# Designing a minibinder against oligoribonuclease

Target, oligoribonuclease from Photorhabdus laumondii subsp. laumondii: MSKSEHNLIWIDLEMTGLDPERDRIIEIATIVTDANLNILDEGPVIAVHQSDEQLALMDKWNVRTHTGSGLVERVKASKIDDREAEKATIEFLEKWVPAGASPICGNSVSQDRRFLFRYMPELEAYFHYRYLDVSTLKELARRWKPEILAGLKKQNTHQALDDIRESVAELAYYREHFIQL

Starting minibinder: SEFSKEEFEEVYKVGKEKFKDEFEDLYELYRDKNEEELREIFKEKLGENVVFDLNFEVFMEYWKRKKNQ

In silico complex, binder last:
């Protein structure tokens, strides 16, 4: 298993809200797969520190969700800011994928990329400009073969790496049930 | 719920947006089910976690509004 321009970077962010101008990244995790979706390595799971004032701007849904998951406490305790999280993530990715080689991979990753562009611009630039967004396939499946959607299932862990593993598994599910090879 | 009517409306809007695709899929598949059945289906399809009751409350509100359309 080695560094390759064909390896894929999968990312998941947690944020305090939906608006990159107002809201902030509070957790980042990455996984690298090969082109066939075999997991090669799992990156650091990083709670990104944000001020109490910034956290207080969260809407009630995000307060309940991120407090309930324990993420708020991890964010408050974290000593790692956006730039340090970015550097640690790039350090992991450099072992597996050349800069600029991989599209950004995940579910609804255009939203993640908007936050990266603003708060982690070196990491944003580490991806190729293209997207491998699993939600695109879900939109097509909903319209063309909706019966396969009943087979999709989410786990109840709410762990960052589990969410990414689920995105990889979802693409593999579409490869088997939706994409004609 | 733990929220006032006005507070829950805010929570509903955000939660619905977060899960809109999943909620729509569940409604289309299971629109003839009662709340107890929907709770078990929701648990099976979207998982059980520390915020499950909130997410299910948001889902049931989505379901009721959709059914009344």

Every structure and binding outcome here is computed, not measured.

## Acidic residues in helix 1 and the loops

Step 1. How is predicted binding affected by D21E+E44R+E48V+L54Y?

Result: Negatively, so the starting design remains the current lead. In it, binder Asp21 forms a salt bridge with target Arg142 but lies near the like-charged Glu139, and binder Leu54 rests against target Arg64. Binder Glu44 and Glu48 make little or no contact. Glutamate at 21 keeps the negative charge, and tyrosine at 54 may be too bulky, but the variant cannot be placed reliably enough to tell.

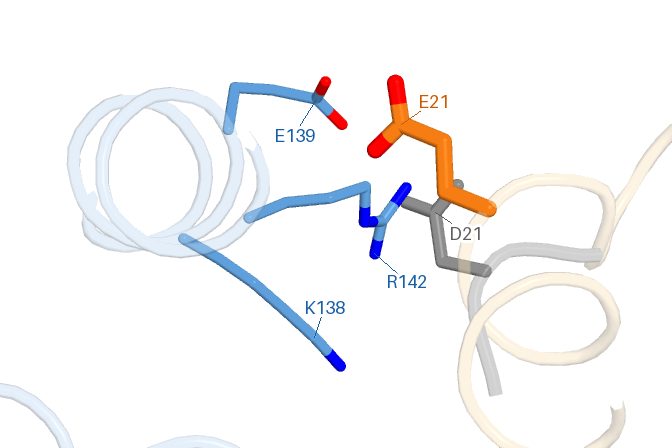
D21E overlaid on the earlier pose, with the old side chain gray, the new one orange, and target Lys138, Glu139 and Arg142 blue. Dashes in these pictures mark polar contacts in a single prediction; the discussion ignores those that don't recur across predictions.

Step 2. Does E7L+D21S retain, exceed or fall short of the current lead's predicted binding?

Result: It falls short and is dropped, having no dependable docking position. Binder Glu7 lies against target Lys60 and pairs with its charge, which leucine cannot do. Serine at 21 likewise gives up the salt bridge to target Arg142. Either loss could be responsible.

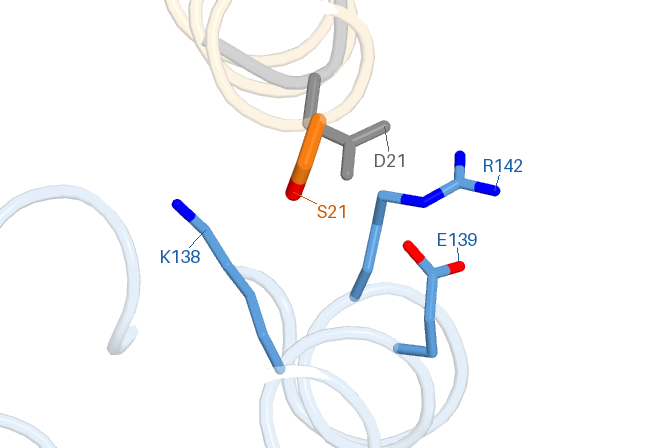
D21S beside target Lys138, Glu139 and Arg142.

Step 3. How does E2S+E48G change modelled affinity for the target?

Result: It probably lowers it, and the current lead stands. Serine removes the charge that binder Glu2 offers target Arg64. Binder Glu48 has no lasting contact, though glycine might loosen its loop. The variant's placement is uncertain, so both explanations are tentative.

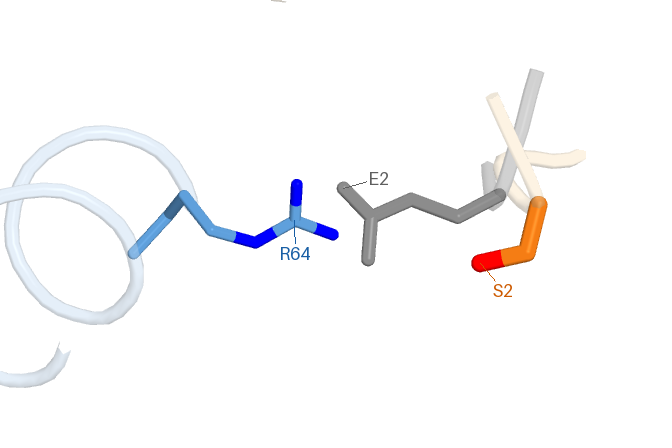
E2S beside target Arg64.

Step 4. Should D21S+V50E be considered a predicted downgrade from the current lead?

Result: No, an upgrade, and both changes carry forward. Binder Ser21 hydrogen-bonds to target Lys138 and puts no negative charge beside Glu139. In the binder's loop, Glu50 keeps valine's contact with target Gly68 and adds hydrogen bonds to target His158 and the Ser69 backbone. These gains apparently outweigh a new like-charge approach between binder Glu10 and target Asp59. D21S also appears in step 2, so the accompanying change matters.

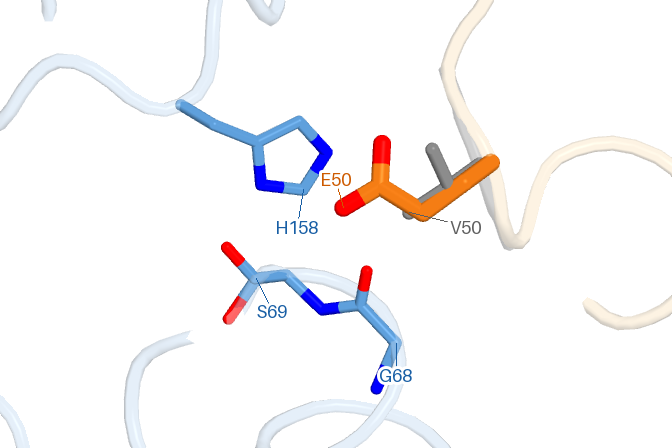
V50E with target Gly68, Ser69 and His158.

## Helix 2 and its neighbours

Step 5. Is R31P+K45F predicted to bind better than, worse than or the same as the current lead?

Result: Better, and it becomes the current lead. Binder Lys45 hydrogen-bonds to the backbone of target Ala150 and Leu152. Phenylalanine instead lies against both residues and Lys153, keeping the backbone-to-backbone bond with target Lys154. This stretch seems to suit a broad nonpolar side chain. Elsewhere, binder Asn55 gains a hydrogen bond to target Trp61. Binder position 31 stays off the interface, though proline could help by stiffening its loop.

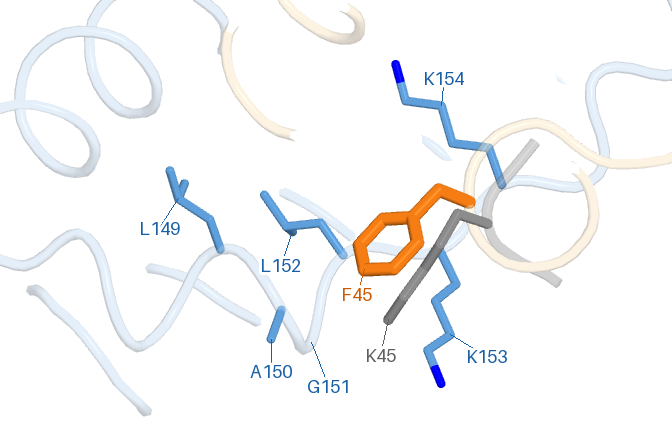
K45F along target Leu149 to Lys154.

Step 6. How is computed binding affected by S21D+F45K?

Result: Very negatively, and neither reversal is kept. The changes replace binder Ser21, now hydrogen-bonded to target Lys138 and Arg142, and remove the ring covering target Ala150, Leu152 and Lys153. No trustworthy complex emerges, but lost packing and renewed repulsion from target Glu139 are plausible causes.

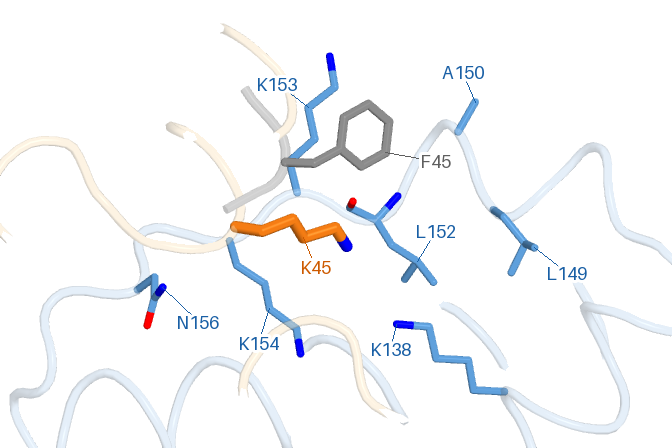
F45K overlaid on the earlier pose, near target Ala150, Leu152, Lys153 and Lys154.

Step 7. Does E7V+L29Y+L46R+L54R retain, exceed or fall short of the current lead's modelled binding?

Result: It falls far short and is discarded, with no settled binding mode. All four binder positions touch the target in the current lead: Glu7 meets target Lys60, Leu29 sits on target Leu149 and Ala150, the Leu46 backbone bonds to target Asn156, and Leu54 leans on target Arg64. Arginine at 54 may repel that arginine, and tyrosine may crowd the nonpolar patch, but the effects cannot be separated.

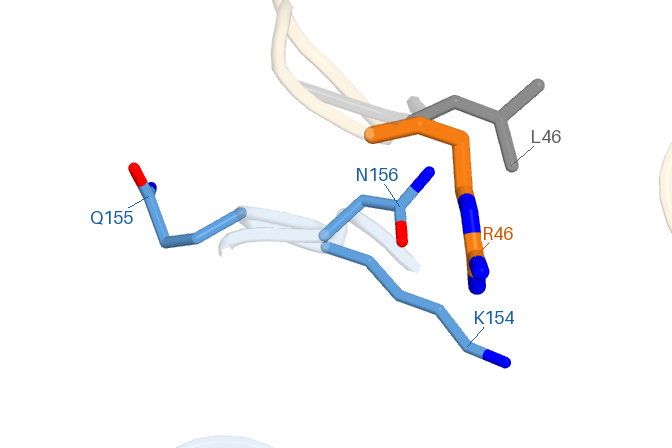
L46R overlaid on the earlier pose, near target Lys154, Gln155 and Asn156.

## Helix 1 packing and the loop contacts

Step 8. How does E28L+E50H change expected affinity?

Result: It probably raises it, and both changes stay. Binder Glu28 has no stable contact, whereas leucine brushes target Arg142, Pro146 and Leu149. Binder Glu50, by now resting only on target Gly68, gives way to a histidine that contacts target Gly68 and Ser69 and hydrogen-bonds to the backbone of Thr65 and Ser69. A polar ring may suit this spot because it can both pack and bond.

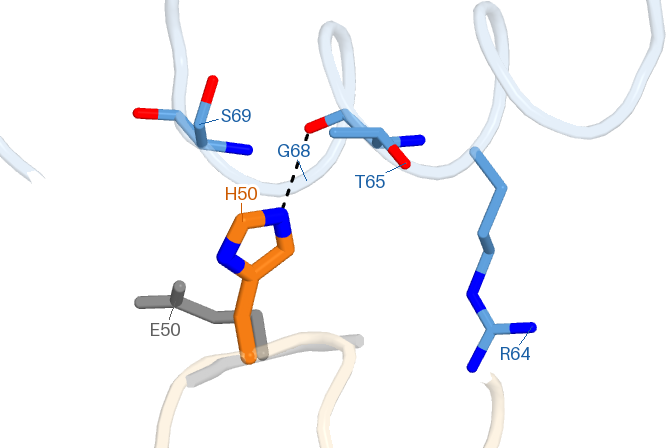
E50H with target Arg64, Thr65, Gly68 and Ser69.

Step 9. Should G15R+L29A count as a downgrade in predicted binding?

Result: Yes, a large one, so the current lead is unchanged. Binder Gly15 grazes target Trp61, where there may be no room for arginine. Alanine at 29 is probably too short to replace leucine against target Leu149 and Ala150. Without a reliable placement of the variant, neither idea is confirmed.

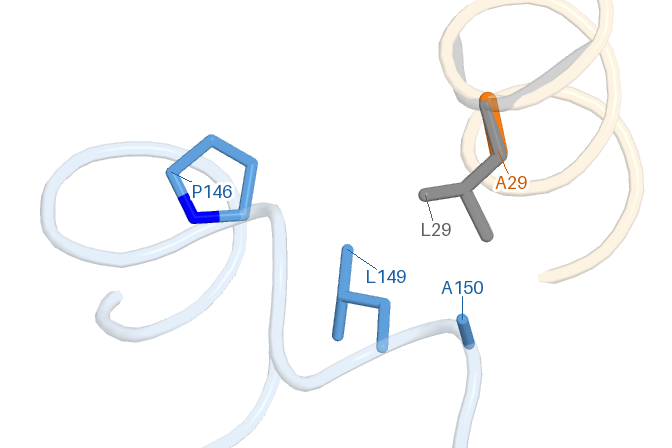
L29A overlaid on the earlier pose, near target Pro146, Leu149 and Ala150.

Step 10. Is S4T+K13R+F19L+L46M better, worse or the same for modelled binding?

Result: Better, and all four carry forward. Their own contacts do not explain why: binder positions 4 and 13 stay off the target, position 46 still only skims target Lys154, and Leu19 loses phenylalanine's contact with target Trp61. A subtle resettling may help, since binder His50 and Val51 now press against target Thr65, and binder Leu54 reaches target Trp61.

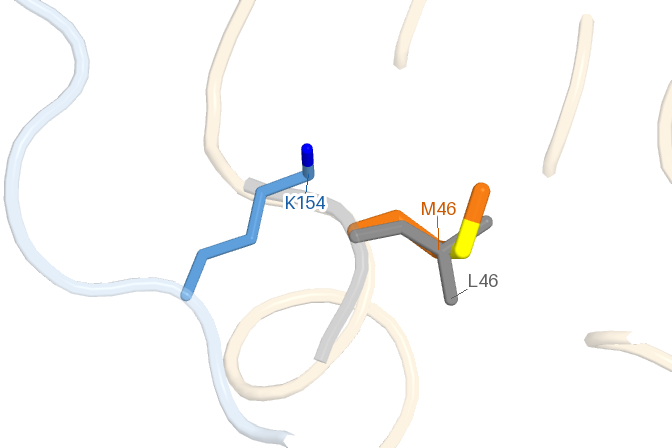
L46M beside target Lys154.

Step 11. How is predicted binding affected by L28E+Y30F?

Result: Negatively, by a wide margin, and the pair is rejected. Glutamate returns a charge to where binder Leu28 lightly meets target Arg142, Pro146 and Leu149. Phenylalanine removes the hydroxyl of binder Tyr30, which just reaches target Ala150. Such faint contacts hardly account for so large a drop, and the variant offers no credible pose to inspect.

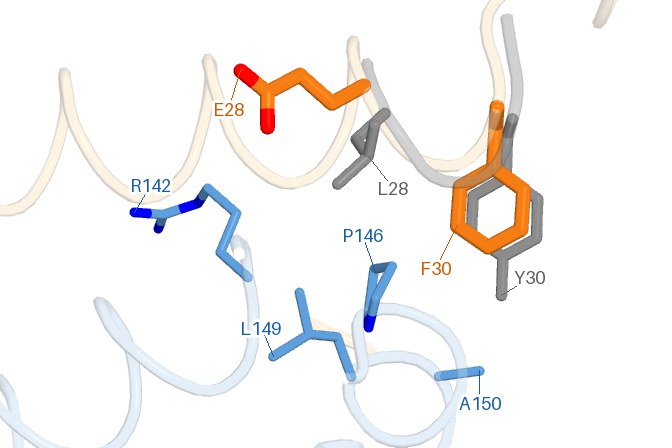
L28E+Y30F overlaid on the earlier pose, near target Arg142, Pro146, Leu149 and Ala150.

Step 12. Does F3Y+L28G retain, exceed or fall short of the current lead's computed binding?

Result: It falls short and is set aside. Binder Tyr3 keeps phenylalanine's contact with target Lys60 and adds a hydrogen bond to target Arg64. Binder Gly28, however, loses leucine's light contacts and may destabilize helix 1. An extra hydrogen bond does not guarantee a net gain.

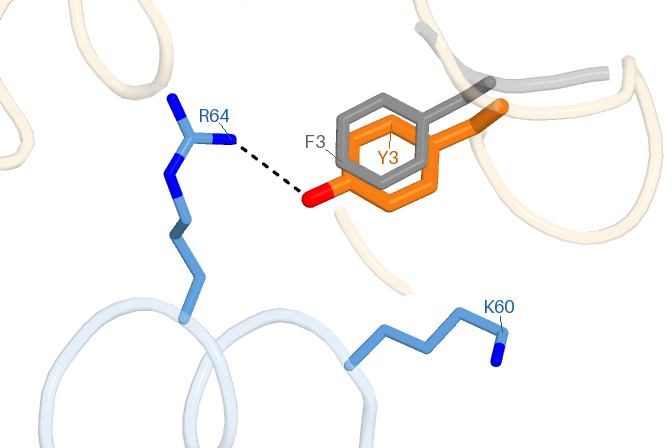
F3Y with target Lys60 and Arg64.

## Across the helical face

Step 13. How does S21D+F45K+H50V+N55D change predicted affinity?

Result: It probably lowers it sharply, and the current lead holds. Binder Asp21 again sits near target Glu139, and binder Lys45 trades the ring's packing for a hydrogen bond to the backbone of target Ala150. Binder Val50 keeps only target Gly68, losing histidine's hydrogen bonds, while binder Asp55 loses asparagine's bond to target Trp61. The damage is plausibly shared among these sites.

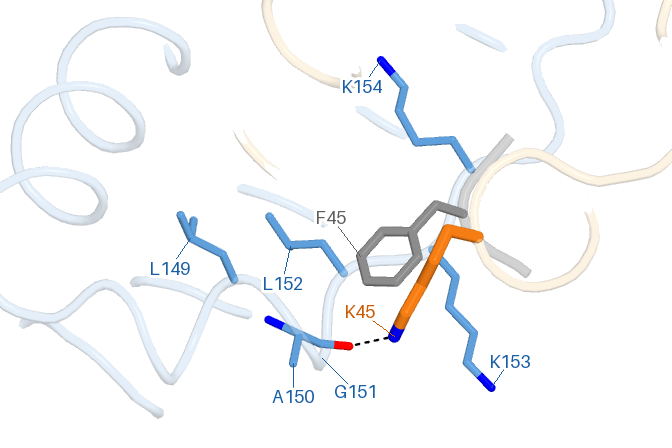
F45K along target Leu149 to Lys154.

Step 14. Is E10R+E17R+E22L+L54H expected to be a downgrade from the current lead?

Result: Yes, a severe one, and it is not kept. Binder Arg17 leaves glutamate's contact with target Leu18 for a salt bridge to target Asp112 and a bond to the Ser108 backbone. Meanwhile, binder position 10 loses target Asp59, position 22 loses its salt bridge to target Lys138, and His54 retains target Arg64 but not Trp61. The binder shifts, and its Val14 and Lys18 also leave that tryptophan. The new contacts apparently cannot repay these losses.

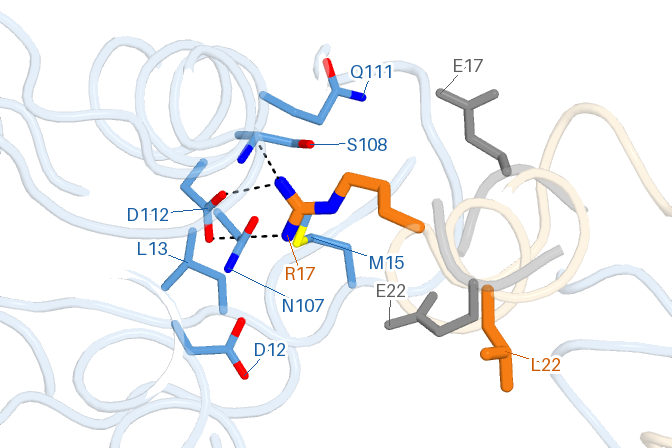
E17R+E22L, with the old binder overlaid on the variant's pose, near target Asn107, Ser108, Gln111 and Asp112.

## The N-terminus and helix 3

Step 15. Is E2D+W63R better than, worse than or the same as the current lead in predicted binding?

Result: Better, and both changes are adopted. The shorter binder Asp2 preserves the salt bridge to target Arg64, and binder Phe3 now also rests on that arginine. Binder position 63, in helix 3, makes no persistent contact before or after. A snugger N-terminus may explain the gain, but an indirect effect of W63R cannot be excluded.

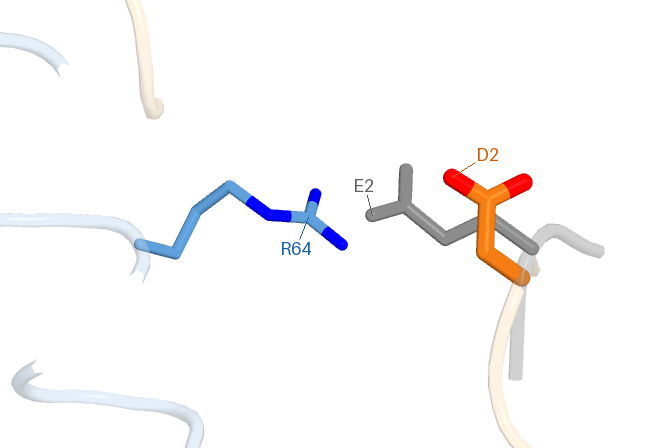
E2D beside target Arg64.

Step 16. How is modelled binding affected by N49I+L54P?

Result: Very negatively, so the current lead stays. Binder Asn49 only glances off target Asn156, while binder Leu54 lies against target Arg64. Proline probably sacrifices that packing and may distort helix 3, although the variant is too uncertainly placed to show this.

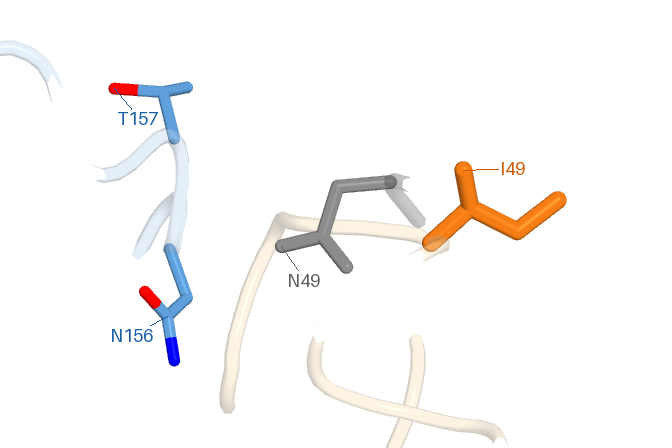
N49I overlaid on the earlier pose, near target Asn156 and Thr157.

## The whole interface

The best design comes from step 15 and is predicted to bind far better than the start, with a confidently modelled interface. It carries E2D+S4T+K13R+F19L+D21S+E28L+R31P+K45F+L46M+V50H+W63R.

Final sequence: SDFTKEEFEEVYRVGKEKLKSEFEDLYLLYPDKNEEELREIFKEFMGENHVFDLNFEVFMEYRKRKKNQ

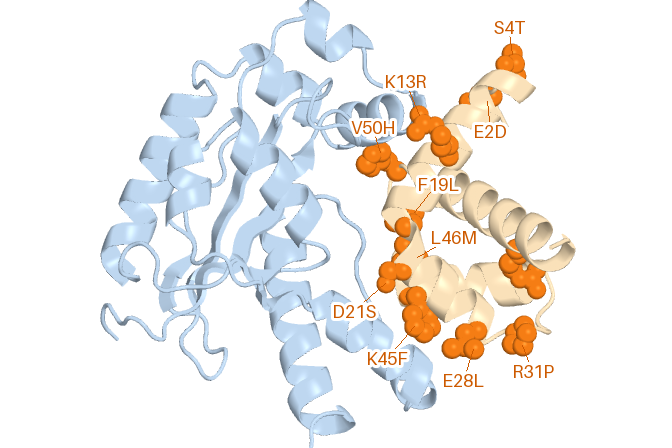
The final complex, with the target pale blue, the binder pale orange and side chains that differ from the start as orange spheres.

The predictions favor a binder that spans two target patches. On the patch from target Asp59 to Ser69, binder Val11, Val14 and Lys18 cover target Trp61, and binder Asn55 hydrogen-bonds to it. Target Arg64 takes an acid at binder position 2 and nonpolar side chains at 3, 51 and 54. Binder position 50 appears to suit a polar side chain such as histidine that can bond to the target's backbone.

On the patch from target Lys138 to Lys154, the favored designs have a small, neutral hydrogen-bonding residue at binder position 21, with nearby acids at 22, 24 and 25 supplying the salt bridges. Binder Leu28 meets target Arg142, while binder Leu29 and an aromatic ring at 45 cover the area around target Ala150.

The predictions argue against an acid at binder position 21, lysine at 45, a large residue at 15, replacing the leucines at 28, 29 or 54, and gaining new salt bridges at the cost of uncovering target Trp61. Every step combines changes, so these preferences are inferences about individual positions.